A phenylalanine sits near the middle of this binding site, its aromatic ring about one helical turn from a glutamate and an aspartate. It belongs to the target, a polymerase beta nucleotidyltransferase domain-containing protein from unclassified Candidatus Latescibacteria. Facing it is a 94-residue minibinder with two long helices.

Target sequence: MNRSQSQFRKNLLRIQKAFFEEKAAAFDLDMAFLYGSWAGGYPRKDSDIDVALHFSPTHATDEAIFDRLTDISLELSLRTKKEVNAIPIFDDFRKPMLYYNAVVLGLPLYIRDFSGYADLKNYSVFQMEDFSLFGISWQIKAARKHLKELQNV

Starting binder: MSLREILDRLAELRKEIREREKELKELRQDLNQLAIELKNAIDAGEKGADEMKDLIDAMEEALDKMEKVRNELRDIYEEQREAYEEYQRERRRQ

Here is the predicted structure of the unmutated complex.
């Protein structure tokens, strides 16, 4: 990343962090993460901003959560002058690869409670490893069976 | 424990976490590569049998190490959680 691109990225980070610090309470947001190309350091100038949002545990419906995502995407797009893609991090961890990329490999934009962040990171690592290892364990079992058959002559 | 001492502990815990996260990432990369090589050895039939044994052993060793690192990381995250809570309690006292 050249020096001009690095300064542009730093400015985008500053804008996003300021936005979430200002707005987190209004949205019951407890954590926000930048992921995708802007977190990895290889964005094009026209790249979308990808953010993952964790909201406080409440009685909010899924519909209310998606309304908040829409509002956040629109307001942050106005401030950054870029298209913003906002996704929720649900506690059932239905998208473990995506959540790992945001929480573990991404950049924290806002953290209300660092003990909660430690819990979310640990859970993200655990869920991703379970997801990625499922097929490998079956492959090992099948290969051992196959190897045993080859050796029983 | 003073606020300074708690902050120093938090910095050490962040370092320990980064080290384990890096180790898990490297082990996962190794497992993915070993899985590709295992598929090739299986496709070779009897000629691949010795390599299959070595690859299976290497993959099981990596999985065992990953489980150990996961358990360490869980413990370190619990320590980090506790340190943040202690920091907040000490902040309120001062």

Every structure and outcome here comes from computational prediction, and none was measured in the lab. Each round applies one or two substitutions to the incumbent, the best design so far. Substitutions are always in the binder, and every residue numbered 100 or above belongs to the target.

## Round 1: I42V and E60D

With I42V and E60D, the design ranks about level with the start, which stays the incumbent. Each side chain loses a carbon. On the first helix, I42 rests against the target's H146, which valine only grazes. On the second, aspartate keeps E60's salt bridge to R144 but gives up its contact with I140. That lost packing appears dispensable here.

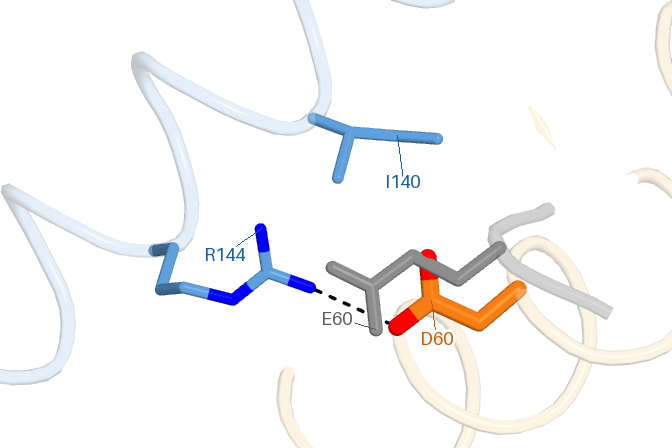
E60D beside target residues I140 and R144, with the old side chain in gray, the new one in orange and the target's residues in blue. These views use one predicted model apiece and draw its polar contacts as dashes; only those that persist from model to model count as bonds in the text.

## Round 2: L73M and R74K

L73M and R74K leave computed binding essentially unchanged, and neither is kept. On the second helix, L73 only brushes the target's V125, and methionine finds no lasting partner. Lysine lies against F126 as arginine did, plausibly because both offer the ring a long hydrocarbon stem.

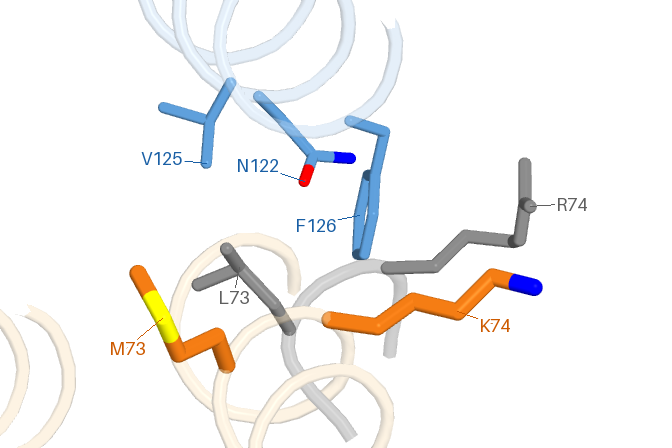
R74K and L73M with target residues N122, V125 and F126.

## Round 3: E21N and R28E

E21N and R28E, both on the first helix, make a far better predicted binder, which becomes the incumbent. Position 21 trades a glancing contact with the target's V104 for one with V125, while position 28 goes from skimming E129 and S132 to skimming S132 and L133. Elsewhere, binder L73 settles onto F126 and L63 comes away from L133.

Such light contacts hardly explain so large a gain. Removing a negative charge at 21, near the target's E129, may help, but this round cannot separate the substitutions.

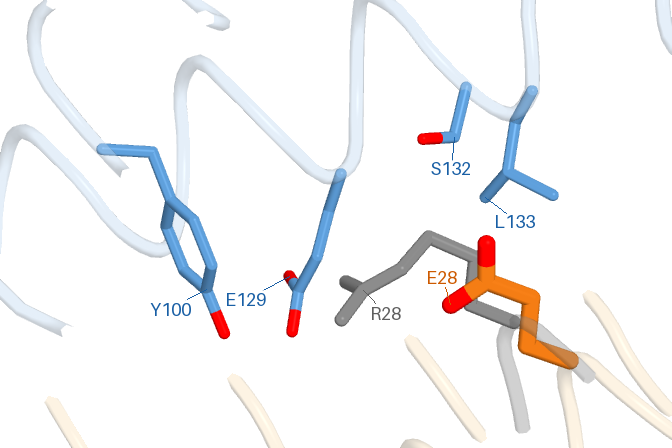
R28E with target residues Y100, E129, S132 and L133.

## Round 4: Y84H

With Y84H, computed binding goes up, and the histidine is carried forward. Near the end of the second helix, tyrosine covers the target's F114, S115 and A118. Histidine keeps F114 and S115, and binder L24 gains contact with E129. This spot may prefer something smaller than tyrosine.

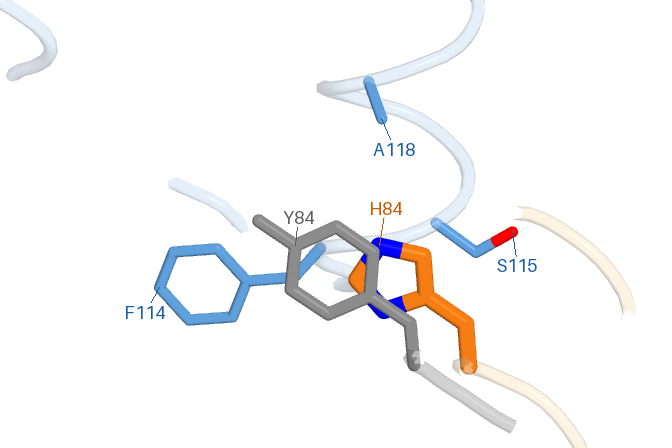
Y84H with target residues F114, S115 and A118.

## Round 5: R81H and H84L

The design carrying R81H and H84L ranks better and takes over as incumbent. R81's salt bridge to the target's D119 gives way to a histidine that hydrogen-bonds to D119 and fits against both it and S115. Leucine at 84 still meets F114 and S115, while binder L24 loses E129. A compact polar group by the aspartate and a hydrophobic one by the phenylalanine make chemical sense, though either could account for the gain.

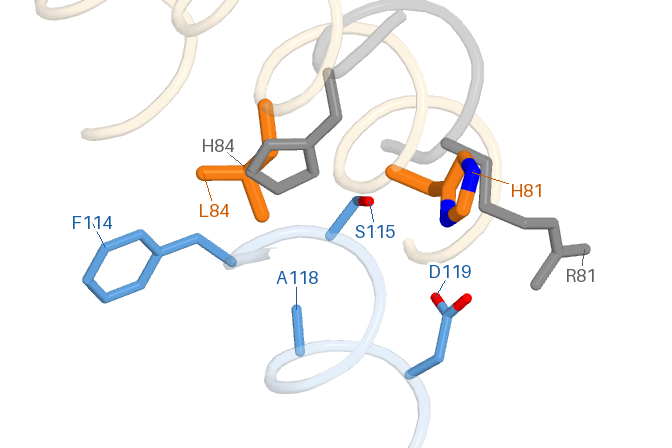
H84L and R81H with target residues F114, S115, A118 and D119.

## Round 6: N21E and E67H

N21E and E67H send computed binding sharply down, so the incumbent stands. N21 lightly touches the target's V125 and E129, whereas glutamate grazes only V125. Position 67 has no stable target contact in either form. Elsewhere, binder L31 replaces M59 on I136, and R70 loses its hydrogen bond to the F126 backbone. Repulsion between E21 and E129 is a possible cause, though H67 may contribute.

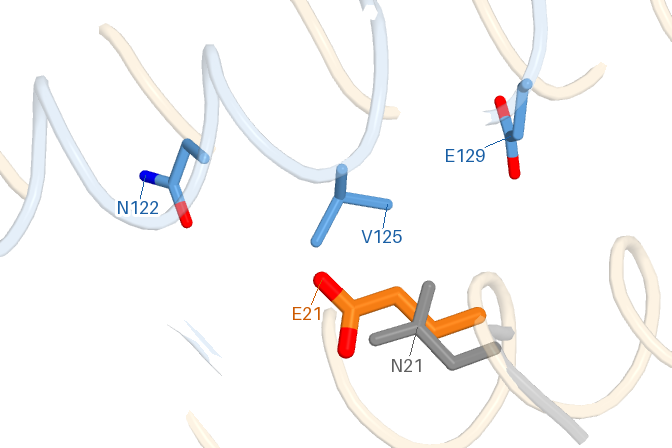
N21E with target residues N122, V125 and E129.

## Round 7: N21E and L84H

Combining N21E with L84H gives a design far less likely to bind, by the model, and it is dropped. In the incumbent, N21 skims V125 and E129, and L84 sits against F114 and S115. The variant cannot be placed reliably on the target, so there are no new contacts to interpret.

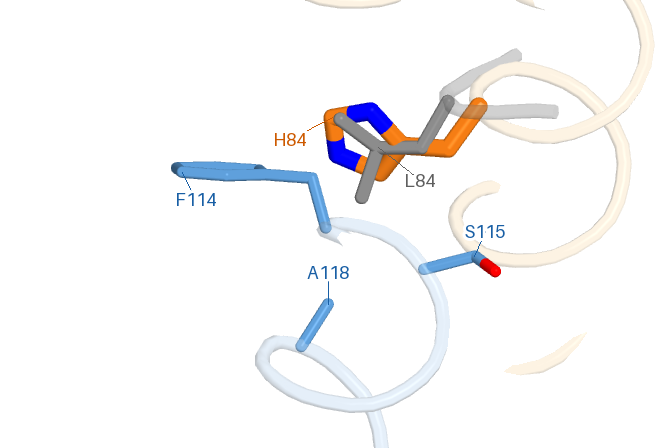
L84H with target residues F114, S115 and A118.

## Round 8: I42K and I56Y

I42K with I56Y ranks far worse and is discarded. I42 normally leans on the target's H146, and I56 on A143 and R144. The variant docks differently, with lysine hydrogen-bonding to the backbone of L150 and tyrosine lying on L147 and Q151. The original arrangement may not accommodate a new charge and a bulky ring in place of these isoleucines.

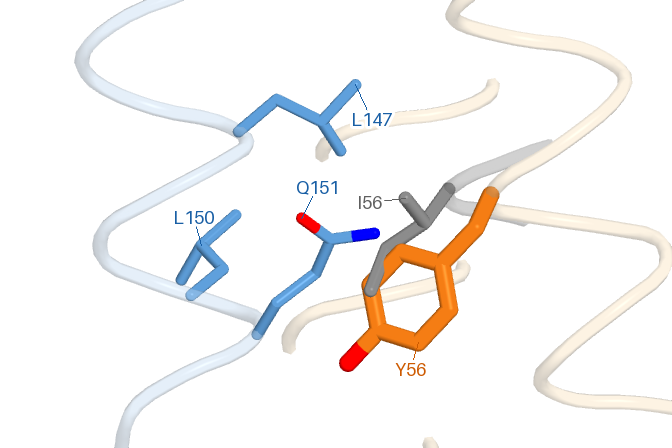
I56Y with target residues L147, L150 and Q151, the old binder overlaid on the new pose.

## Round 9: Q80L

Q80L alone is expected to make a much weaker binder, and glutamine stays. From the second helix, Q80 hydrogen-bonds to the target's N122. Leucine's side chain cannot, and it rests on A118 instead. Binder Y77 also exchanges F126 for A118, H81 loses its packing against D119, and L24 picks up E129. The glutamine's hydrogen bond probably helps keep this end of the helix aligned.

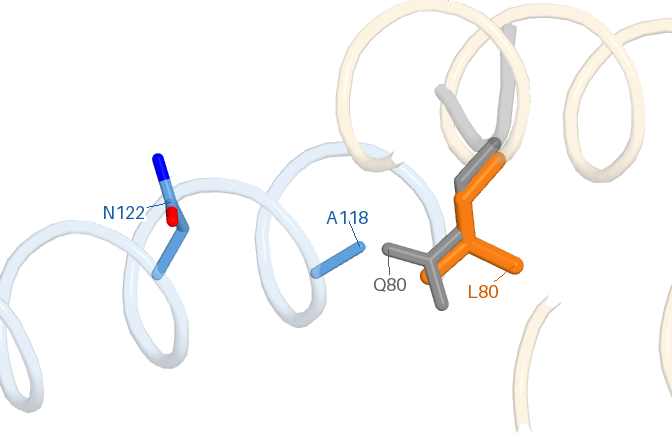
Q80L with target residues A118 and N122.

## Round 10: N21E and L63G

N21E and L63G yield a far poorer predicted binder, leaving the incumbent in place. Position 21 loses its faint contacts with V125 and E129, and position 63 its slight touch on I140. Binder L31 again replaces M59 on I136. The added negative charge is once more a suspect, but glycine in mid-helix could also loosen the binder's fold.

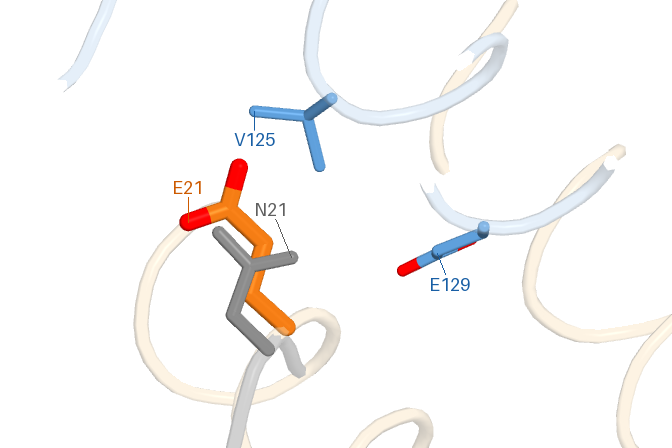
N21E with target residues V125 and E129.

## Round 11: K53Y and R74N

Computed binding falls steeply with K53Y and R74N, and both are set aside. Tyrosine keeps K53's contact with the target's L147 and adds a hydrogen bond to Q151, but asparagine loses R74's hold on F126. The binder shifts, and its D57 no longer forms a salt bridge with R144. Since lysine was tolerated at 74, asparagine may be too short, although the tyrosine could also drive the shift.

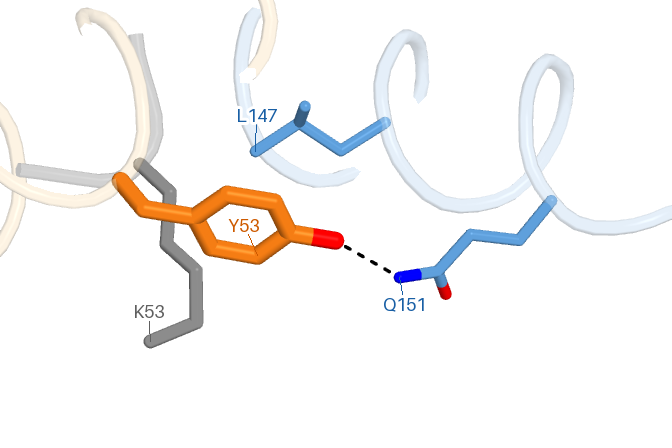
K53Y with target residues L147 and Q151, the old binder overlaid on the new pose.

## Round 12: L84H and E85A

After L84H and E85A, the design ranks far below the incumbent and is not kept. Histidine meets F114 and S115 as leucine does, while alanine loses E85's marginal contact with S115. Binder H81 also stops packing against S115 and D119. Histidine at 84 helped in round 4, when it replaced tyrosine and 81 was arginine, so its value may depend on context, or E85A may be responsible.

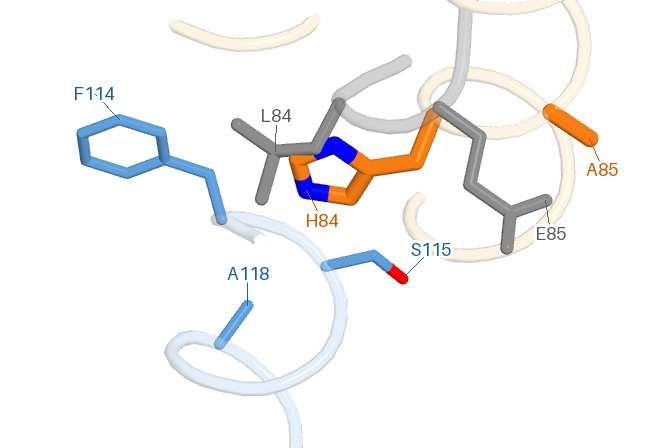
L84H and E85A with target residues F114, S115 and A118.

## Round 13: A35S

A35S is about as likely to bind as the incumbent, by the model, so alanine remains. On the first helix, serine preserves A35's backbone hydrogen bond to the target's Q139 and adds one from its side chain. Binder E85 also gains a hydrogen bond to S115. These bonds may merely replace ones the same groups would make with water.

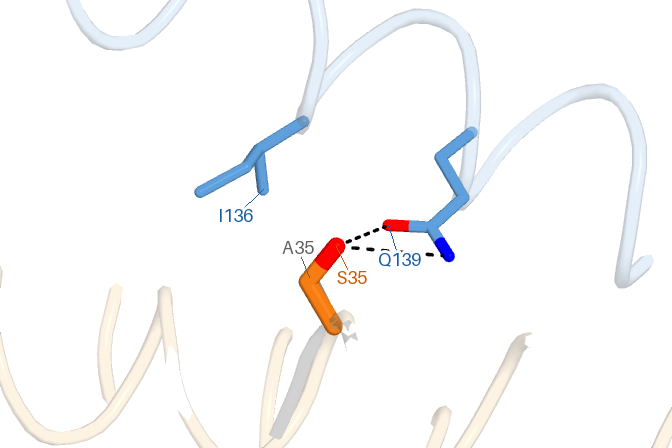
A35S with target residues I136 and Q139.

## Round 14: I56V and R70I

I56V and R70I produce a much poorer predicted binder, which is rejected. R70 lies against the target's F126, hydrogen-bonds to its backbone and forms salt bridges with E129 and D130. Isoleucine offers none of that polar chemistry. The binder adopts a different placement, with I70 on L133 and I136, and position 56 moves from A143 and R144 to L147 and Q151. Losing the arginine is a plausible cause, but the binder also relocated when 56 changed in round 8.

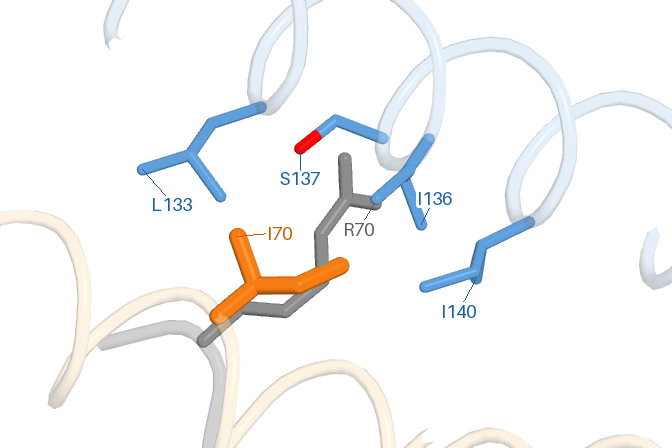
R70I with target residues L133, I136, S137 and I140, the old binder overlaid on the new pose.

## Round 15: Y77Q

Y77Q makes little difference to computed binding, and the incumbent holds. Tyrosine spans the target's N122 and F126, while glutamine reaches only N122. New contacts may offset the loss: binder L24 meets E129, Q80 meets A118, and E85 hydrogen-bonds to S115.

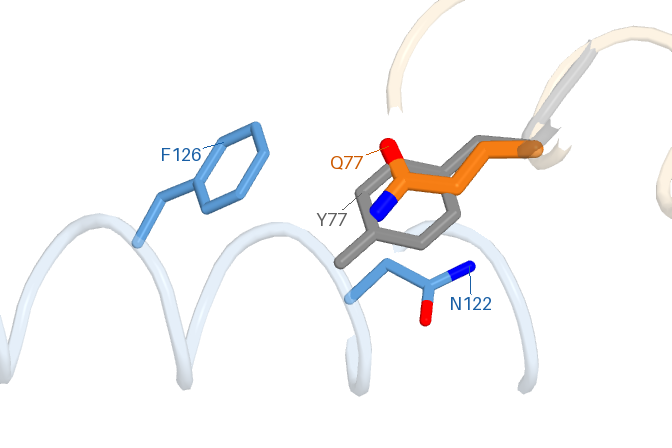
Y77Q with target residues N122 and F126.

## Round 16: Q80R and H81N

With Q80R and H81N, the design ranks far worse and is not adopted. The incumbent's Q80 hydrogen-bonds to N122, and its H81 nestles against S115 while bonding to D119. The model finds no dependable placement for the variant, so a poor fit of the longer arginine or smaller asparagine is only a guess.

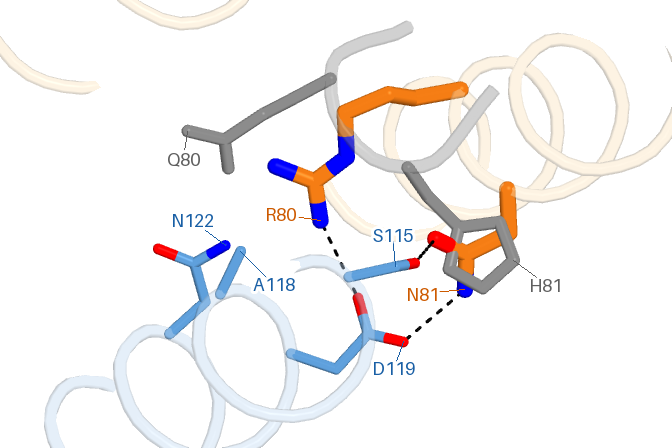
H81N and Q80R with target residues S115, A118, D119 and N122.

## What this target wants

The best design is the one from round 5, a far better predicted binder than the start. Its net changes are E21N, R28E, R81H and Y84L.

Final binder: MSLREILDRLAELRKEIRERNKELKELEQDLNQLAIELKNAIDAGEKGADEMKDLIDAMEEALDKMEKVRNELRDIYEEQHEALEEYQRERRRQ

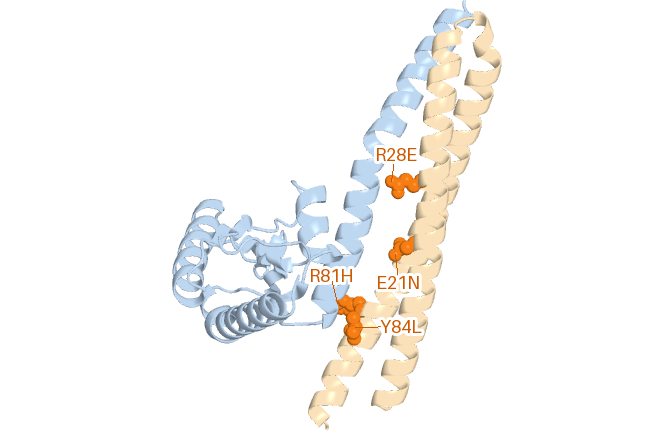
The whole final complex, with the target in pale blue, the binder in pale orange and the side chains that differ from the start as orange spheres.

The predictions favor a second helix that matches the changing chemistry along the site. At one end, that means leucine at 84 against the target's F114, histidine at 81 by D119 and glutamine at 80 bonding to N122. Of these, Q80 has the clearest evidence, because it was replaced on its own.

In the middle, the favored design pairs R70 with the target's E129 and D130, and surrounds F126 with L73, Y77 and a long side chain at 74, although the ring at 77 appears optional. Further along, binder L31, M66 and M59 cover the hydrophobic stretch of L133, I136 and I140. L38, I42, M52 and I56 supply nonpolar packing around A143 and H146, A35's backbone bonds to Q139, and acidic side chains at 57 and 60 answer R144.

The predictions argue against leucine at 80 and, less directly, glutamate at 21, since every pair that restored it ranked far worse. Replacing I56 or R70, or shortening 74 to asparagine, also looks risky, though only paired substitutions show this. Extra hydrogen bonds do not by themselves raise computed binding, and the variants that move the binder from its seat all rank far worse.